Scientist: The target is an IPT/TIG domain-containing protein from Rhizobium: MSKDKAEAEVKIDSLDPDPVEAPLFANKNFKIVGHGFSNKDLEVFISTDKKGSNKISEIKMSIDGHTTTTDDFLMVIAKPELGAPMKTVLWVAVELNGKFQDAKEGFKVV

The starting binder is a nanobody, numbered sequentially along its chain: QVQLQESGGGLVQAGGSLRLSCAGSGRISSFDLVAWFRQAPGKEREFVSSIKMSDGSTVYRDSVKGRFTIARDNAANAVYLQMNSLKPEDTAVYYCAAIGDEPWTLYWGQGTQVTVSS

Predicted structure:
Amino acid sequence: MSKDKAEAEVKIDSLDPDPVEAPLFANKNFKIVGHGFSNKDLEVFISTDKKGSNKISEIKMSIDGHTTTTDDFLMVIAKPELGAPMKTVLWVAVELNGKFQDAKEGFKVV
Amino acid sequence: QVQLQESGGGLVQAGGSLRLSCAGSGRISSFDLVAWFRQAPGKEREFVSSIKMSDGSTVYRDSVKGRFTIARDNAANAVYLQMNSLKPEDTAVYYCAAIGDEPWTLYWGQGTQVTVSS
């Protein structure tokens, strides 16, 4: 735990709401709580696993505009598209400069 | 083998209305989700509206909200798209699509032409 925290610059503590239930074909706004979110070149994506190894391209993710410059949370928008996995719980993941940082289970396409 | 068939397309004046129907060779209520897409000449196929078959919840493309209504009629074995206040920009081939159970299987209809004249 402590060694992983010392090596990772970005950490996800929780999702708000938890779980995130995102309708197919619609935008879903939600909050990621943690730290390290003021870093540049963050990418947020949905993965099938806790290692962020399988990015789901059919769930479009973006960081919601100029919402804040705080380090403690990130506002994101998810839009599940045709082909997105349904009825399964997925992982919200973050990379910094293409390097996996953390993931949190709790995303579901409905 | 499931087959979807759209009907109800045609030519209509701007401001007019049309109702599209999507029927299946099997029970349409057995799908997880039924949706309408459209494709104008030279453009990519785009999402219009969907209905979740389990609870009736609906999603609309922003440009059709307030003008189009998707509804299901399980007794008639059909899903409808009511299109009101039609604009020339709504001119397209409209496709019914259905997403099955496992993991999900996508079925497309053959399409029905909607033409809105000014």

Colleague: Every structure and outcome here is computed, and none is measured.

Scientist: Could the first step, K52R in the binder's CDR2 with I99V in CDR3, weaken the interaction with the target?

Colleague: Yes, it likely weakens it. Arginine keeps the positive charge and valine trims a carbon, but neither this variant nor the start has a reliable placement on the target, so contacts offer no explanation. The start remains the working design.

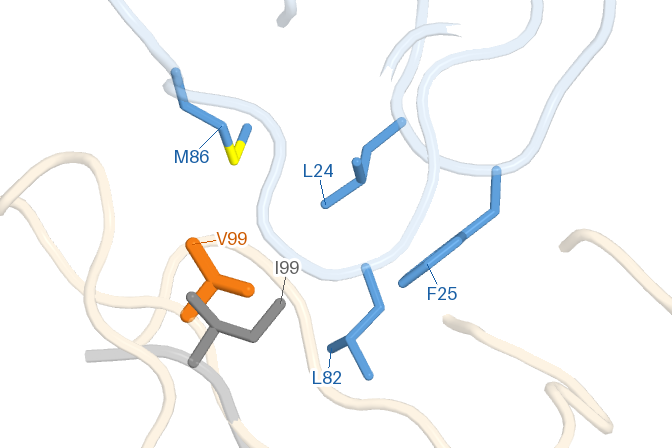
I99V is shown with target L24, F25, L82 and M86, with the old side chain gray, the new one orange and target residues blue. The close-ups each come from a single predicted structure, whose polar contacts are dashed; only those that persist from model to model count as bonds in the text.

Scientist: With W104Q in CDR3, does the binder become less sticky?

Colleague: No, it is predicted to become far stickier. The binder now has a credible position, with Q104 just brushing target G83 and A84. A slimmer, polar side chain may suit the backbone of that loop better than bulky tryptophan does. This becomes the working design.

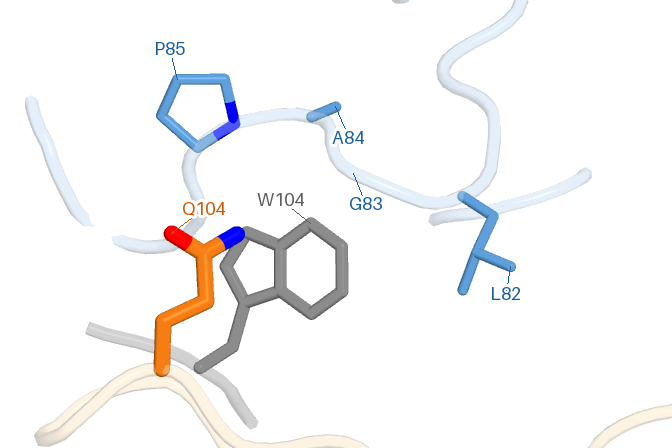
W104Q is shown with target L82, G83, A84 and P85.

Scientist: Would S50K in CDR2 hurt how the binder sticks?

Colleague: Yes, it's predicted to hurt badly. The small S50 rests against target F25, and with lysine there the binder has no dependable placement. A long, charged side chain probably cannot fit beside that aromatic ring. Serine stays.

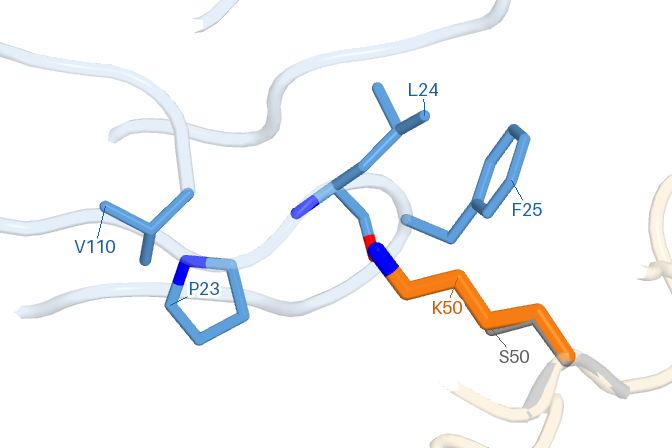
The S50K variant is laid onto the earlier design's pose, beside target P23, L24, F25 and V110.

Scientist: Could V34M in CDR1 weaken the interaction?

Colleague: Unlikely; it should stay similar. Neither residue holds a contact with the target. Elsewhere, binder D101 gains a salt bridge to target K87, and Q104 meets target M86 and hydrogen bonds to its backbone. Meanwhile L33 leaves target M86, and I99 leaves target F25 and L82. These changes may cancel out, and the replacement is not kept.

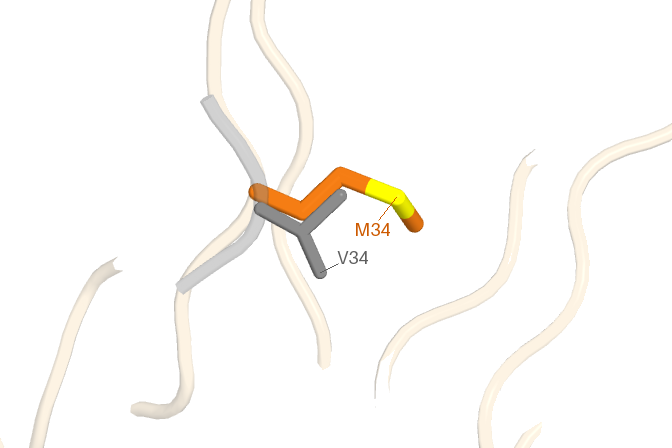
V34M is shown with no target residue close enough to draw.

Scientist: Does K52P in CDR2 make the binder less sticky?

Colleague: Yes, it is expected to be less sticky. K52 only grazes target V110, and proline loses even that. Binder D101 also trades its packing and backbone hydrogen bond at target M86 for a salt bridge to K87, while I99 loses target F25. Proline's rigid backbone may alter how the binder sits, and K52 stays.

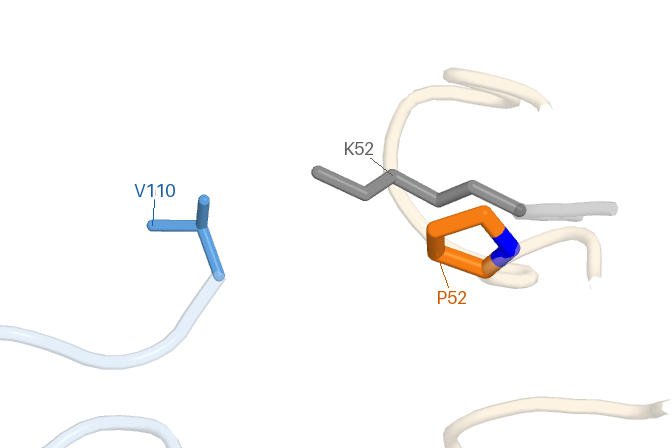
K52P is shown with target V110.

Scientist: Would I99R with L106M, both in CDR3, hurt binding?

Colleague: Yes, the predicted loss is large. I99 lies against target F25 and L82, and L106 also meets that leucine, whereas the variant has no convincing position. Putting a charge into this greasy patch is a plausible cause, though the step cannot separate the two replacements. Both are dropped.

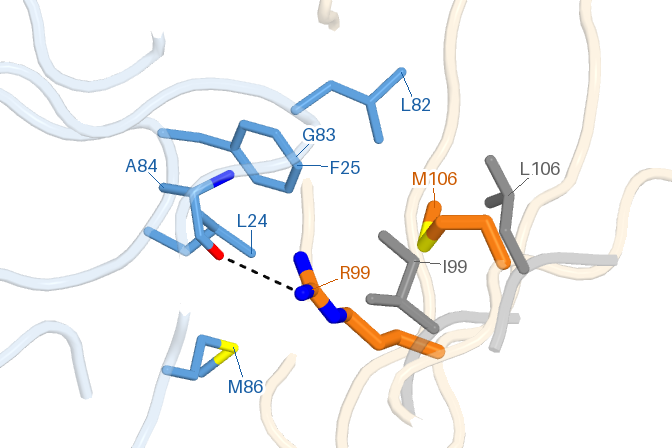
I99R and L106M are shown with target L24, F25, L82, G83, A84 and M86.

Scientist: Could D101L in CDR3 weaken the interaction?

Colleague: Yes, it likely does. D101 both touches target M86 and hydrogen bonds to its backbone. Leucine keeps the touch, but its side chain has no polar atom to make the bond, which may account for the loss. The working design keeps aspartate.

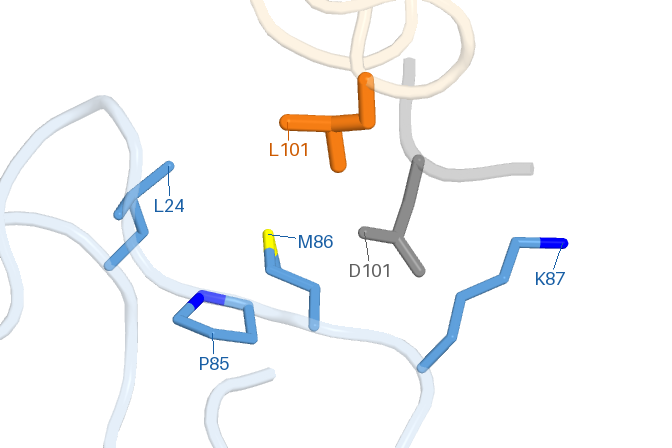
D101L is shown with target L24, P85, M86 and K87.

Scientist: With K52A in CDR2 and I99V in CDR3, is the binder less sticky?

Colleague: Yes, far less by prediction. The working design has K52 lightly touching target V110 and I99 against target F25 and L82. With both shortened, the binder cannot be placed reliably. Lost hydrophobic packing may contribute, but neither replacement can be blamed alone, and neither is kept.

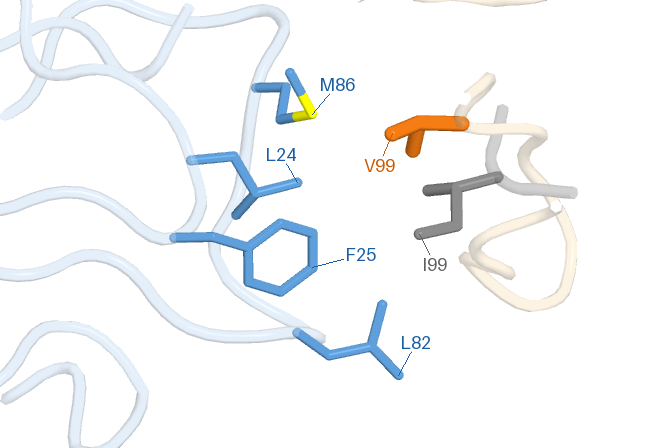
I99V is shown with target L24, F25, L82 and M86.

Scientist: Would S50G in CDR2 with D101W in CDR3 hurt how it sticks?

Colleague: Yes, it should hurt a great deal. Glycine removes the side chain that meets target F25, while tryptophan puts a large ring where aspartate bonds to the backbone of target M86. Either could matter, and there is no trustworthy complex to tell them apart. Both are set aside.

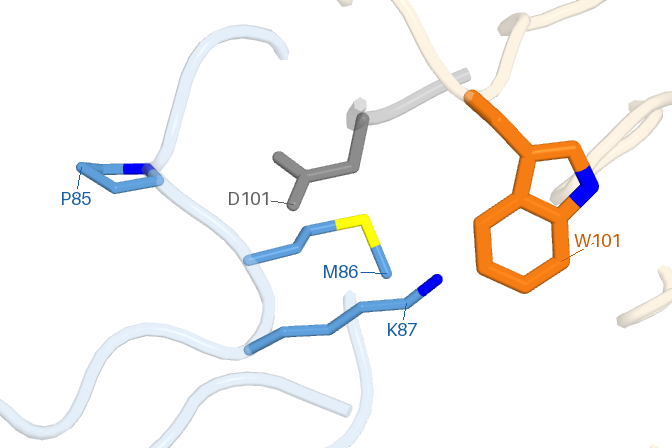
D101W is shown with the variant laid onto the earlier design's pose, beside target P85, M86 and K87.

Scientist: Could L33S in CDR1 with V59F in CDR2 weaken the interaction?

Colleague: Yes, the pair is predicted to weaken it. L33 nestles against target L24 and M86, and serine holds neither. V59 meets target F25 and A26, but phenylalanine meets P23 and V110 instead as the binder shifts. Binder F37 and I99 lose target L82, and S50 loses target F25. New contacts with target A26, G83 and K87 apparently do not compensate, so both replacements are dropped.

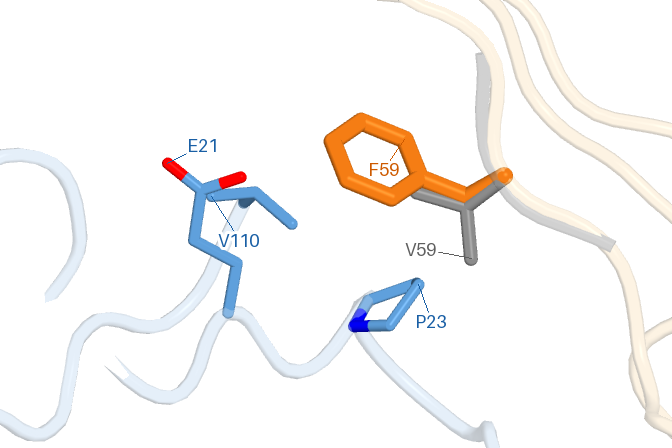
V59F is shown with the old binder laid onto the new pose, beside target E21, P23 and V110.

Scientist: Does the binder become less sticky with S50V in CDR2?

Colleague: Yes, it is predicted to be much less sticky. Serine's fit against target F25 gives way to no reliable placement at all. Valine is hydrophobic and only modestly larger, so together with lysine it suggests that room is tight here, whatever the charge. S50 stays.

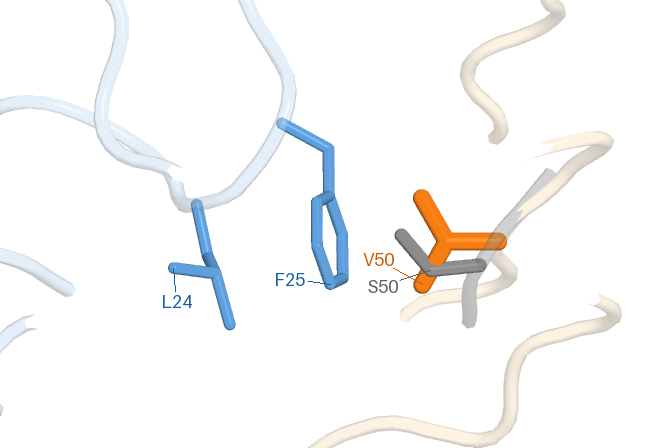
S50V is shown with target L24 and F25.

Scientist: Would L33I in CDR1 hurt binding?

Colleague: No, it should actually help. Both side chains lie against target L24 and M86, so the contacts alone don't explain the gain. Isoleucine branches nearer the backbone and may present the same greasy bulk in a more suitable shape. L33I joins W104Q in the working design.

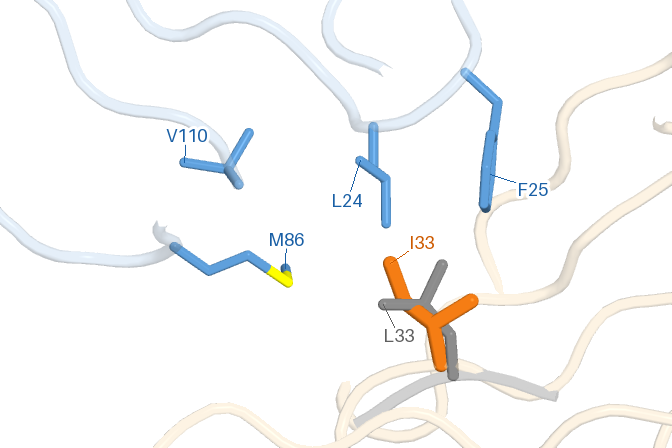
L33I is shown with target L24, F25, M86 and V110.

Scientist: Could I99V with D101E, both in CDR3, weaken the interaction?

Colleague: Yes, it likely weakens it greatly. Valine keeps target F25 but swaps L82 for L24. The longer glutamate forms a salt bridge with target K87, giving up the packing and backbone bond at M86. Binder D32 loses its own bridge to that lysine, I33 loses target M86, and S50 loses target F25. Added contacts with target P23, A26 and L82 seem a poor exchange, and neither replacement is kept.

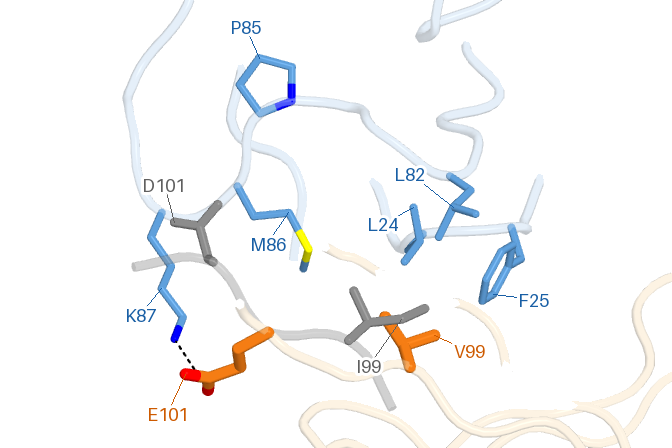
I99V and D101E are shown with target L24, F25, L82, P85, M86 and K87.

Scientist: With I33 now in place, does S50K make the binder less sticky?

Colleague: Yes, again far less in the prediction. Serine still sits against target F25, and lysine again leaves the binder without a credible position. The change in CDR1 apparently makes no extra room here, so S50 remains.

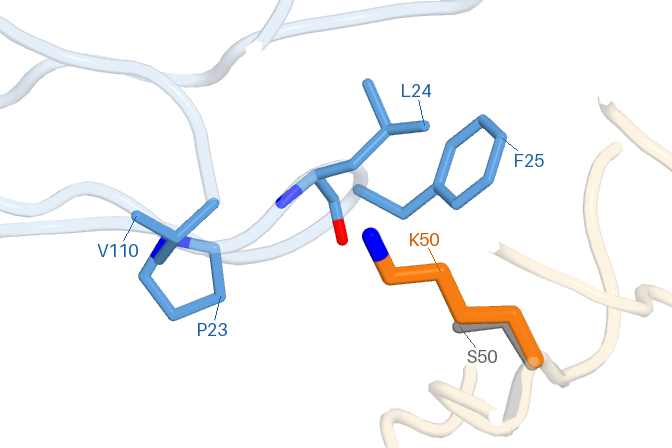
The S50K variant is laid onto the earlier design's pose, with target P23, L24, F25 and V110.

Scientist: Would L106M in CDR3 hurt on its own?

Colleague: Yes, it's predicted to hurt. Methionine touches target L82 as leucine does, but binder I99 loses that residue and D101 stops packing against target M86. Branched leucine may support the neighbouring contacts better than a flexible chain can, and it stays.

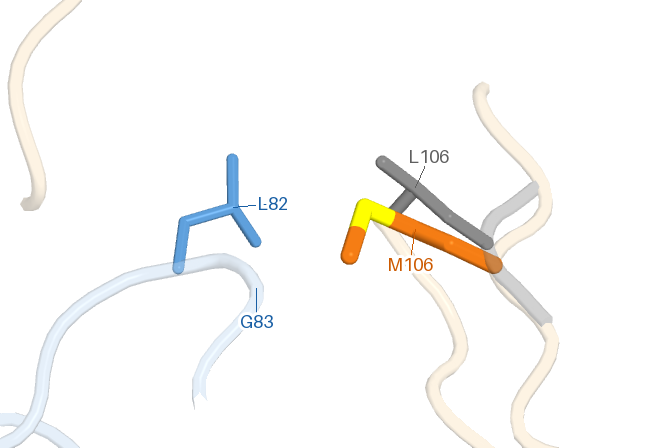
L106M is shown with target L82 and G83.

Scientist: Could L106G, at the same position, weaken the interaction?

Colleague: Yes, that likely weakens it too. Glycine has no side chain to reach target L82, and binder D101 again loses its packing on target M86. I99 picks up target L24 and Q104 picks up target P85, seemingly too little to replace leucine's support. The working design is unchanged.

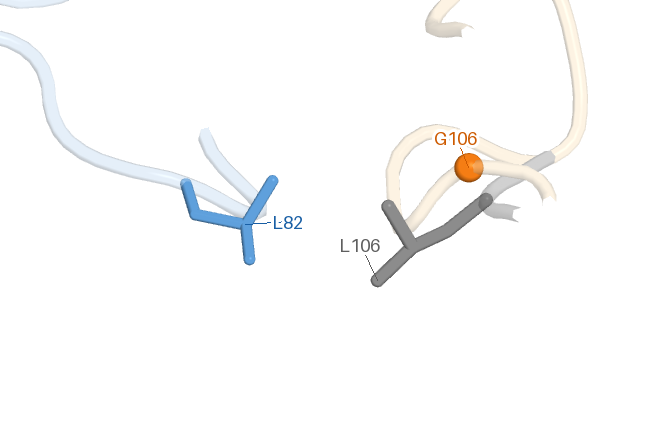
L106G is shown with target L82.

Scientist: With D32S in CDR1 and V59G in CDR2, does stickiness fall?

Colleague: Yes, it is expected to fall sharply. Serine removes the charge that pairs with target K87, and glycine removes the side chain covering target F25 and A26. The variant has no dependable placement, and each replacement's share of the loss is unknown. Both are dropped.

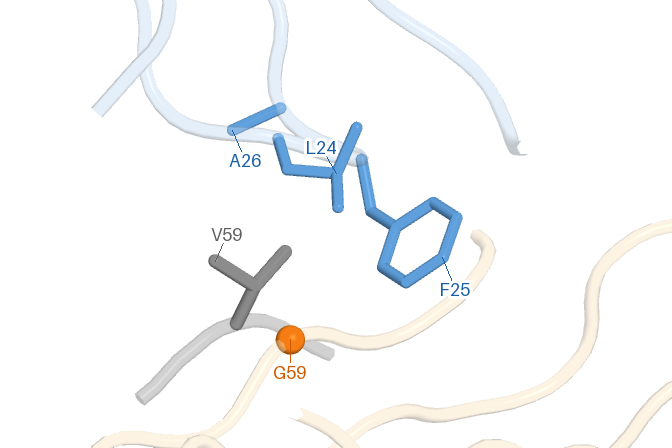
V59G is shown with target L24, F25 and A26.

Scientist: Would D32Y in CDR1 with D101T in CDR3 hurt how the binder sticks?

Colleague: No, it should help. Tyrosine gives up the salt bridge to target K87 but spreads across M86, K87 and V110. Threonine loses aspartate's backbone bond while resting against target M86 and K87. Binder Q104 now touches target M86 and bonds to its backbone, although I33 loses that methionine. Broader packing and the relocated hydrogen bond may outweigh the lost charge pair. The credit belongs to both replacements together, and both enter the working design.

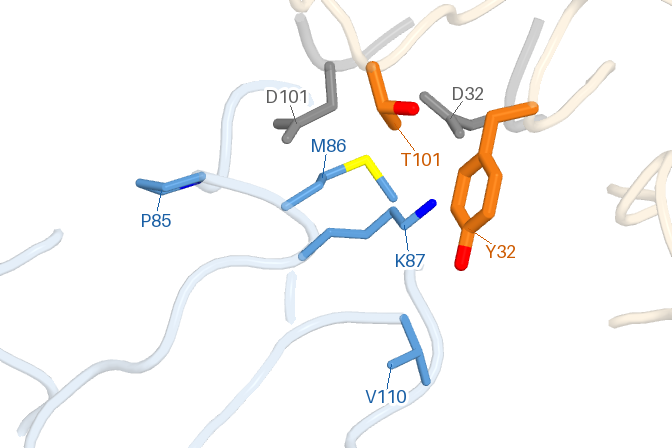
D101T and D32Y are shown with target P85, M86, K87 and V110.

Scientist: Could I99L with L106P, both in CDR3, weaken the interaction?

Colleague: Yes, it likely weakens it severely. In the working design I99 meets target F25, and leucine there adds L82, but proline loses L106's contact with that same residue. Binder Q104 loses its hydrogen bonds to the backbone of target A84 and M86, and T101 comes away from the methionine. Proline may distort CDR3, though its effect is not isolated. Neither is kept.

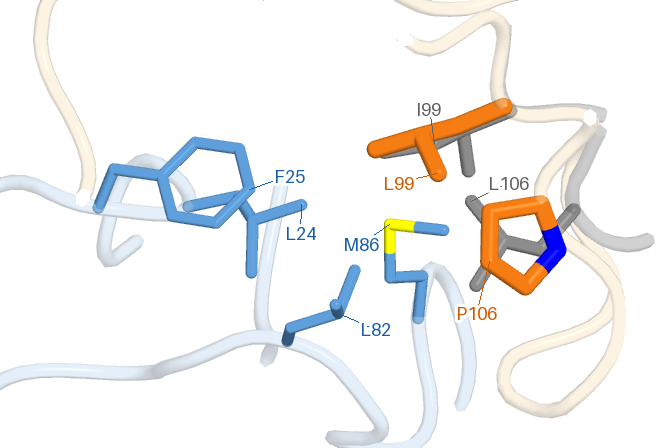
I99L and L106P are shown with target L24, F25, L82 and M86.

Scientist: Which design comes out best overall?

Colleague: The one carrying D32Y, L33I, D101T and W104Q. Its interface is modelled with confidence, and it is predicted to bind far better than the start: QVQLQESGGGLVQAGGSLRLSCAGSGRISSFYIVAWFRQAPGKEREFVSSIKMSDGSTVYRDSVKGRFTIARDNAANAVYLQMNSLKPEDTAVYYCAAIGTEPQTLYWGQGTQVTVSS

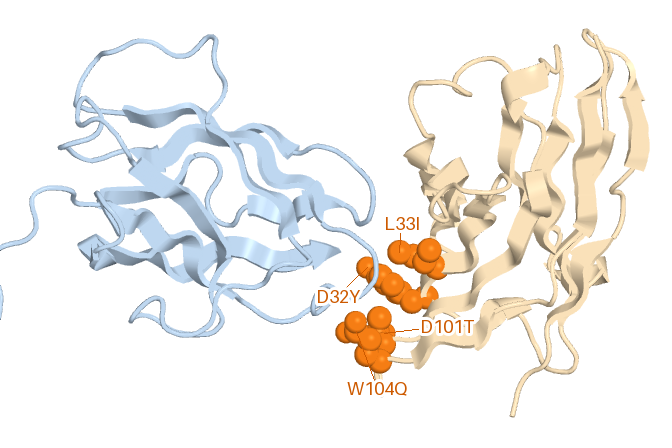
The whole final complex is shown with the target pale blue, the binder pale orange and the side chains that differ from the start as orange spheres.

Scientist: So what does this target want from a binder?

Colleague: The predictions favor close, largely hydrophobic cover for its loops. Target F25 is surrounded by binder F37, F47, S50, V59 and I99, while target L82 meets binder F37, L106 and W108. Alongside those framework aromatics, the preferred side chains are a small serine at 50 and branched aliphatics at 59, 99 and 106, with isoleucine at 33 against target L24.

Along target A84 to K87, they favor glutamine at binder position 104 for backbone hydrogen bonds, and tyrosine at 32 paired with threonine at 101 for packing. They disfavor larger residues at 50, proline at 52, and methionine or glycine at 106. Every variant that changes I99 also fares worse, though always with a second replacement. Finally, a salt bridge to target K87 appears not to be worth gaining at the cost of packing around F25, L82 and M86.